Reshaping a nanobody against a bacterial Hpt domain protein

A methionine lies on a helix of the target, a bacterial Hpt domain-containing protein, and offers its flexible, oily side chain to a nanobody binder. The site around it mixes leucine, valine and tyrosine with several acidic residues. All structures and binding effects described here come from computation, and none is a laboratory measurement.

The target, possibly one domain of a longer protein: MTGDGLSSPVDLSYLQEYTDGDTEMIASLLDVFRETVSESLEVLKSAIQDPSMASWKSAAHKLKGAAGYVGATHMKALCDTAQNMDEGTLEEKQARFNEILYSYERVTLFLKERKL

The starting nanobody: QVQLVESGGGVVQTGDSLMLSCTVSGHISGILILGWFRQTPRKQREFVAAIRYKSGRTIYGNSVKGRFTVSRDNAKNMVYLRMNSLKPEDTAVYFCAVFRLGYDSYGDTVIEVYWGQGTQVTVSS

Predicted structure:
Amino acid sequence: MTGDGLSSPVDLSYLQEYTDGDTEMIASLLDVFRETVSESLEVLKSAIQDPSMASWKSAAHKLKGAAGYVGATHMKALCDTAQNMDEGTLEEKQARFNEILYSYERVTLFLKERKL
Amino acid sequence: QVQLVESGGGVVQTGDSLMLSCTVSGHISGILILGWFRQTPRKQREFVAAIRYKSGRTIYGNSVKGRFTVSRDNAKNMVYLRMNSLKPEDTAVYFCAVFRLGYDSYGDTVIEVYWGQGTQVTVSS
């Protein structure tokens, strides 16, 4: 079912396939996803002020991977854009961070509505 | 790429304890979850227990909660399942499994799942 627009924030079929639909394993992978995203978002936020792009790109890469395996394809695309920045102003990094945070909030709401 | 070898299965009596071990080798980077599943001839594979590689947090299937304990030793690349208060309905082939990060042919991150060949546990009345 689509959420509030043209596409759902999460395609659960990815997790279904990996787990053969086992509900405990789906929940466990989603917990790993949330842990990874929570940690990596903190690093990404801190990296906004860092003139070096190393922490920024590393955090974006981890976020992209996590979004990928849970089927959060829009969030993944935003993280990919952030990962591919070779440089950025504070304003540019803040904008990319805000987009990723918003997409994660949509993912969180989607999962919460489904008791995941 | 990842090889899993279970050991410790056997024939035991109702009420006994048994410990299964699984050696994990090969491409072990990116492991997210180590798990145990079991299979009888007439049923689909059943989730038994899992442990998260990084945090060590555990989760159990309802039929084994309180009786079984999953643990791991990341330095030795081992995962264990201690089974207490065994019942005839615990009779099954037990498989260990690894859920790890991998990449598909497009370079996108996916979950790769690897299975051992299984070890038989038989619990007599």

Residues are numbered sequentially along each chain, without an antibody numbering scheme. The binder touches the target through its framework and its binding loops, CDR1, CDR2 and CDR3. Each candidate is made from the best design so far and compared with it.

The first candidate changes isoleucine 33 to methionine in CDR1, which is predicted to be very harmful. Ile33 rests against the target's Met25, Ser28, Leu29 and Val32, whereas the mutant has no reliably modelled complex. A longer side chain probably does not fit against this helix, and the starting design stays.

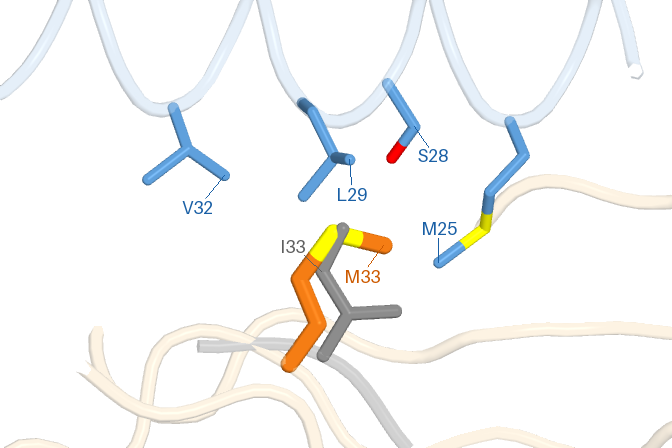
Isoleucine 33 to methionine near target Met25, Ser28, Leu29 and Val32, with the old side chain gray, the new one orange and target residues blue. These views use one predicted model apiece and draw its polar contacts as dashes; some don't hold up in repeat predictions, and the text doesn't count them.

Next come isoleucine 33 to valine and, in CDR3, valine 110 to isoleucine. Predicted affinity is higher, and both are carried forward. Val33 keeps only the target's Met25 in this model, while position 110 still touches Tyr18. Elsewhere, binder Leu32 gains target Leu29, and binder Phe99 gains Thr19 and Leu29. A smaller residue 33 may let its neighbors settle closer, although this candidate cannot separate the mutations.

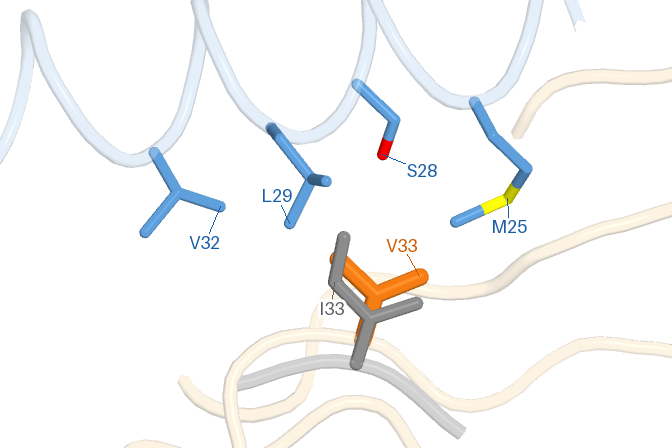
Isoleucine 33 to valine near target Met25, Ser28, Leu29 and Val32.

With alanine 50 to tyrosine and arginine 52 to alanine, both in CDR2, the modelled interface deteriorates sharply. Tyr50 reaches the target's Glu24, Met25 and Ser28, where alanine only grazed Met25. Ala52 gives up the salt bridge to Asp31 and most contact with Val32, and binder Phe47 and Phe99 lose Met25 and Thr19, respectively. The new ring may crowd the interface, but neither mutation can be blamed alone. Both are dropped.

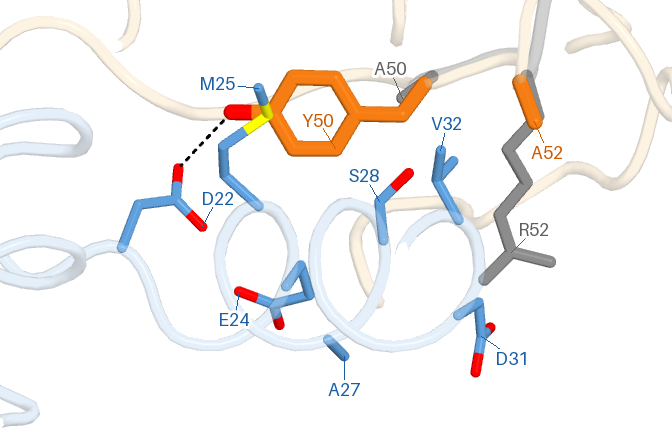
Alanine 50 to tyrosine and arginine 52 to alanine near target Glu24, Met25, Ser28, Asp31 and Val32.

Valine 33 to glutamine is expected to reduce affinity greatly and is rejected. Valine's contact with the target's Met25 gives way to an uncertain binding arrangement. Glutamine is both longer and polar, probably a poor match for a tight, oily spot.

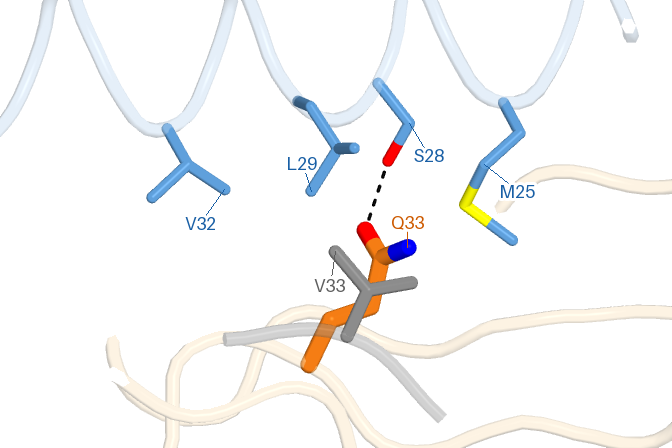
Valine 33 to glutamine near target Met25, Ser28, Leu29 and Val32.

Changing leucine 32 to tyrosine in CDR1 makes predicted affinity much lower. Leucine nestles against the target's Leu29, Val32 and Tyr69, but with tyrosine the binder cannot be placed dependably. The rigid ring may be too large here, so Leu32 remains.

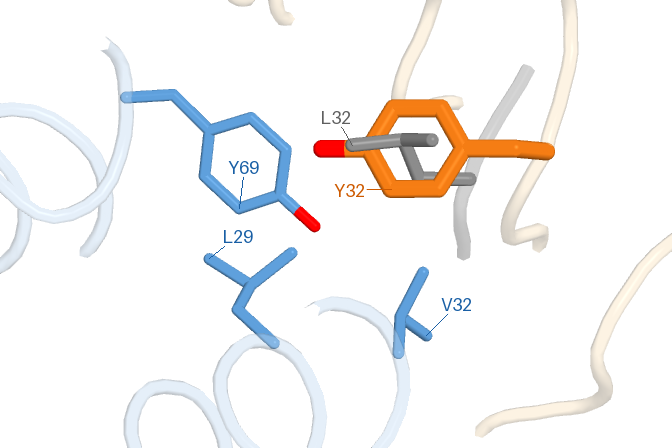
Leucine 32 to tyrosine near target Leu29, Val32 and Tyr69.

Valine 113 to phenylalanine, in CDR3, is predicted to be very harmful and is discarded. Valine only brushes the target's Tyr18, yet the mutant yields no trustworthy complex. That faint contact does not explain the loss; the ring might disturb the loop's shape.

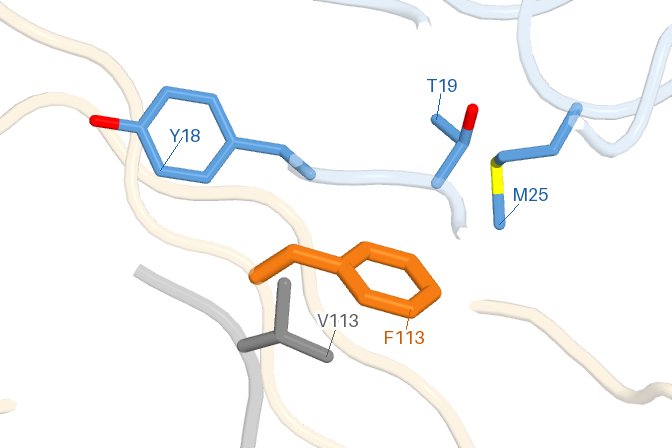
Valine 113 to phenylalanine near target Tyr18, Thr19 and Met25.

For phenylalanine 99 to tyrosine in CDR3, the modelled interface improves, making this the best design so far. Either ring lies against the target's Thr19, Met25 and Leu29. Tyrosine preserves that aromatic surface and adds a hydroxyl, but the unchanged contacts leave the gain unexplained.

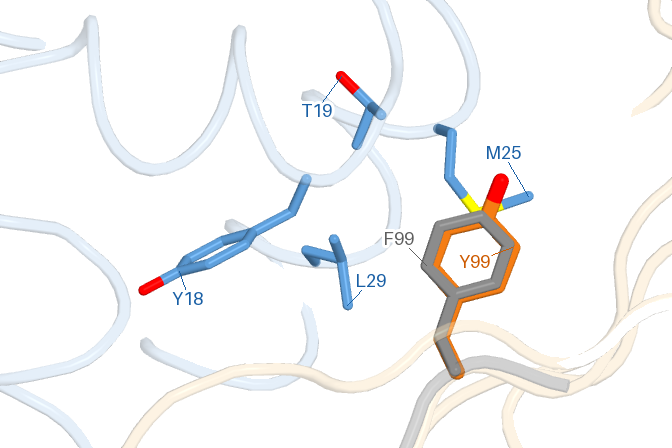
Phenylalanine 99 to tyrosine near target Tyr18, Thr19, Met25 and Leu29.

Reverting isoleucine 110 to valine leaves predicted affinity about the same, so Ile110 stays. Both touch the target's Tyr18, and new contacts from binder Arg52 to Ser28 and Ser55 to Glu35 bring no clear benefit. This suggests that Val33 supplied the gain in the earlier pair.

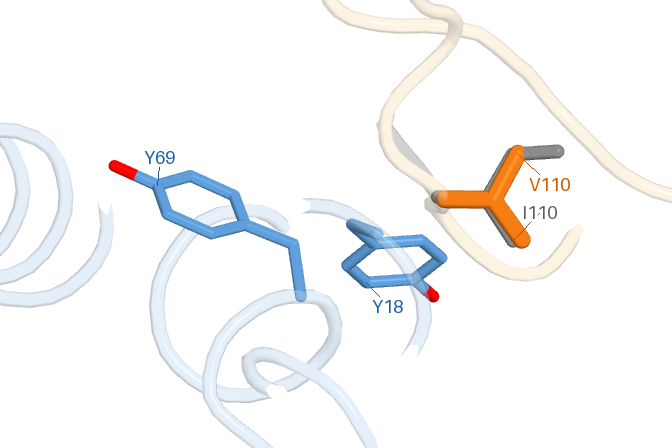
Isoleucine 110 to valine near target Tyr18 and Tyr69.

Tyrosine 103 to glutamine in CDR3 is predicted to be harmless, though it offers no reason to switch. Tyrosine skims the target's His61, and glutamine finds no lasting partner. The position seems peripheral to the interface.

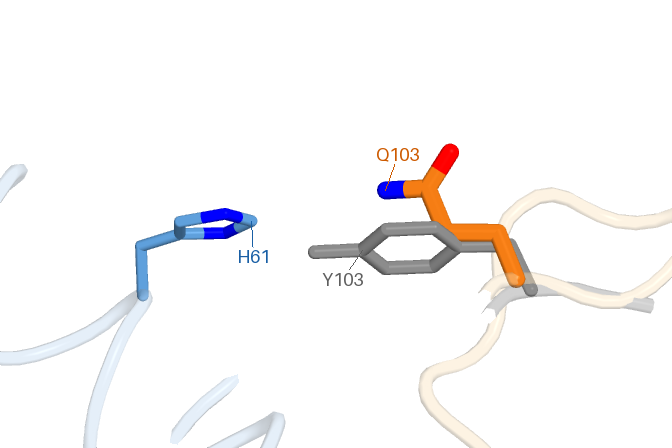
Tyrosine 103 to glutamine near target His61.

When the mutation is isoleucine 111 to glutamate, also in CDR3, predicted affinity is far lower. Isoleucine sits among the target's Tyr18, Leu29 and Tyr69, while glutamate leaves the binder without a credible placement. Burying a charge in these hydrophobic surroundings is probably costly, and Ile111 is retained.

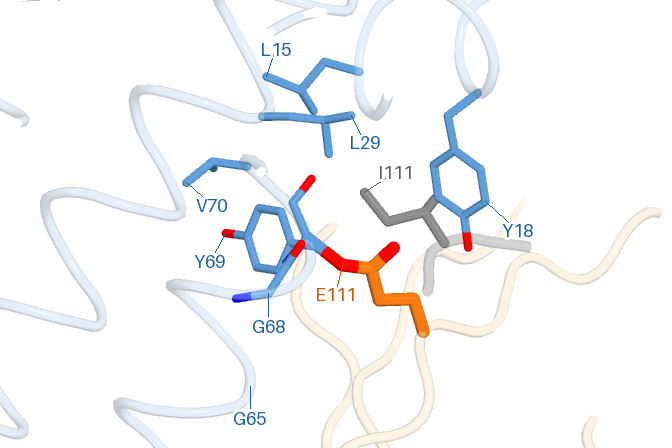
Isoleucine 111 to glutamate near target Tyr18, Leu29 and Tyr69.

Together, valine 33 to leucine and tyrosine 99 to serine are expected to reduce affinity severely, and neither is kept. Val33 touches the target's Met25 and Ser28, and Tyr99 covers Thr19, Met25 and Leu29, but the mutant complex is unreliable. Leucine may crowd the helix, serine may leave a cavity, or both.

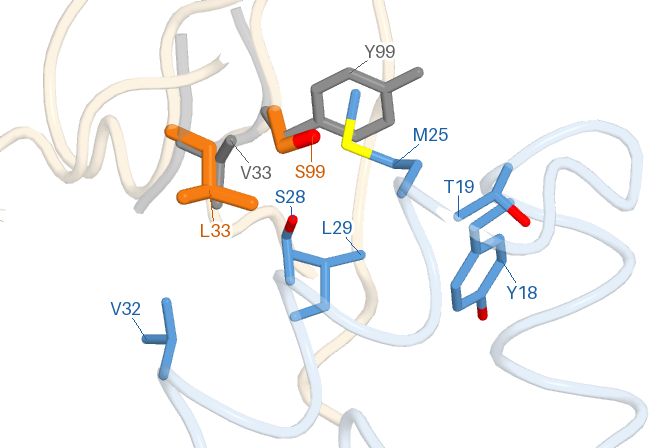
Valine 33 to leucine and tyrosine 99 to serine near target Thr19, Met25, Ser28 and Leu29.

Serine 55 to leucine in CDR2 has little effect on predicted affinity and is not adopted. Leucine leans on the target's Glu35, which serine scarcely reaches in this model. An oily group presumably gains little beside a charged side chain.

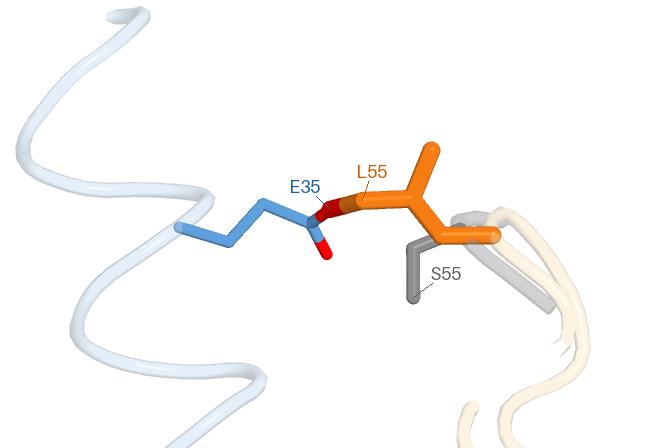
Serine 55 to leucine near target Glu35.

Arginine 52 to threonine is predicted to be helpful and joins the best design so far. Threonine keeps contact with the target's Val32 but loses the salt bridge to Asp31. Binder Arg57 takes over that bridge, while Ser55 hydrogen-bonds to Glu35 and Ile59 reaches Ala27. The compact side chain may give its neighbors room to engage. Losing arginine is therefore unlikely to explain, by itself, the earlier decline with Tyr50 and Ala52.

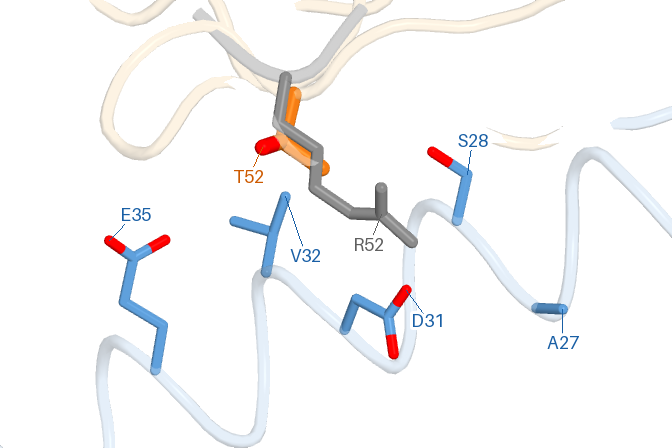
Arginine 52 to threonine near target Asp31, Val32 and Glu35.

With leucine 101 to methionine in CDR3, the modelled interface is about as good as before, and Leu101 stays. Both hydrophobic side chains meet the target's Tyr69. Binder Thr109 gains a hydrogen bond to the Gly65 backbone while Tyr99 loses Thr19, changes that may offset each other.

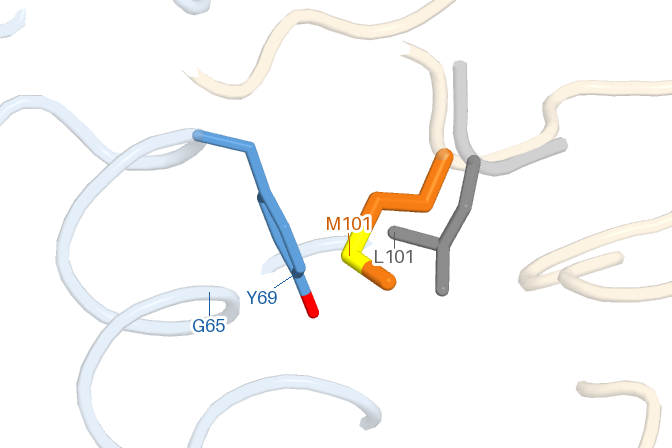
Leucine 101 to methionine near target Gly65 and Tyr69.

Isoleucine 111 to valine is predicted to be harmless but is not carried forward. Valine no longer reaches the target's Leu29, yet still touches Tyr18 and Tyr69. Branched hydrophobic contact with those rings appears to be enough.

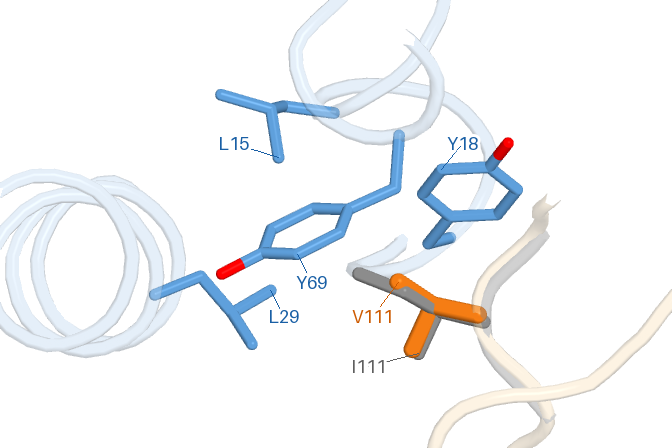
Isoleucine 111 to valine near target Tyr18, Leu29 and Tyr69.

Isoleucine 111 to tyrosine lowers predicted affinity and is set aside. The ring keeps the target's Tyr18 and Tyr69, trades Leu29 for Gly68 and hydrogen-bonds to that glycine's backbone. Binder Tyr99 and Arg100 gain contact with Tyr18, and Leu101 with Gly65. However, binder Leu101 and Thr109 lose Tyr69, and Asp108 loses its salt bridge to Lys76. The bulk seems to shift CDR3, costing more than the new contacts return.

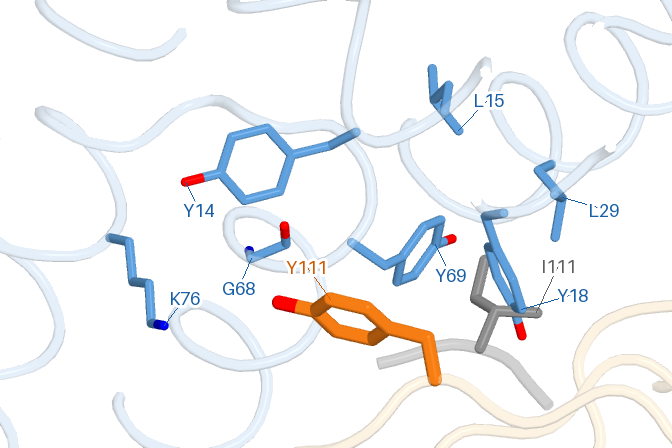
Isoleucine 111 to tyrosine near target Tyr18, Leu29, Gly68, Tyr69 and Lys76.

After aspartate 108 to serine in CDR3, predicted affinity is essentially unchanged, so Asp108 is kept. A hydrogen bond replaces the salt bridge to the target's Lys76, suggesting that a neutral polar partner suffices.

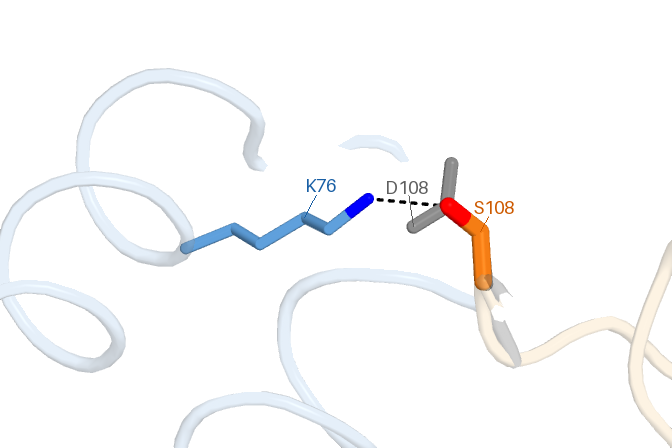
Aspartate 108 to serine near target Lys76.

The best design overall carries Val33, Thr52, Tyr99 and Ile110. Its interface is modelled with confidence, and its predicted affinity is much higher than that of the start.

Its sequence is: QVQLVESGGGVVQTGDSLMLSCTVSGHISGILVLGWFRQTPRKQREFVAAITYKSGRTIYGNSVKGRFTVSRDNAKNMVYLRMNSLKPEDTAVYFCAVYRLGYDSYGDTIIEVYWGQGTQVTVSS

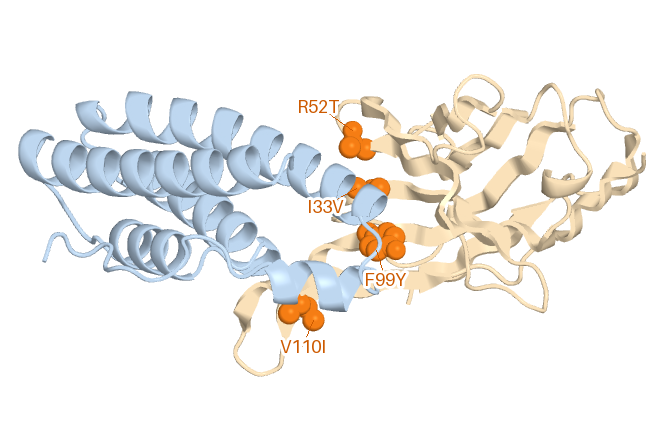
The final complex, with the target pale blue, the binder pale orange and side chains that differ from the start as orange spheres.

Against this target, the predictions favor closely fitted hydrophobic side chains. Binder Val33, Phe37, Phe47, Ala50 and Tyr99 surround the target's Met25, while Leu32, Leu101, Ile110 and Ile111 cover the patch formed by Tyr18, Leu29, Val32 and Tyr69. Small, branched valine fares best at 33, leucine suits 32, tyrosine outdoes phenylalanine at 99, and isoleucine or valine serves at 110 and 111.

Among the charged contacts, the models prefer compact threonine at binder position 52, with Arg57, Ser55 and Lys54 meeting the target's Asp31, Glu35 and Glu39, respectively. Binder positions 55, 101, 103 and 108 tolerate the substitutions tried. The predictions argue against longer or polar side chains at 33, aromatic bulk at 32, 111 or 113, a negative charge at 111, and the pairings of Tyr50 with Ala52 and Leu33 with Ser99.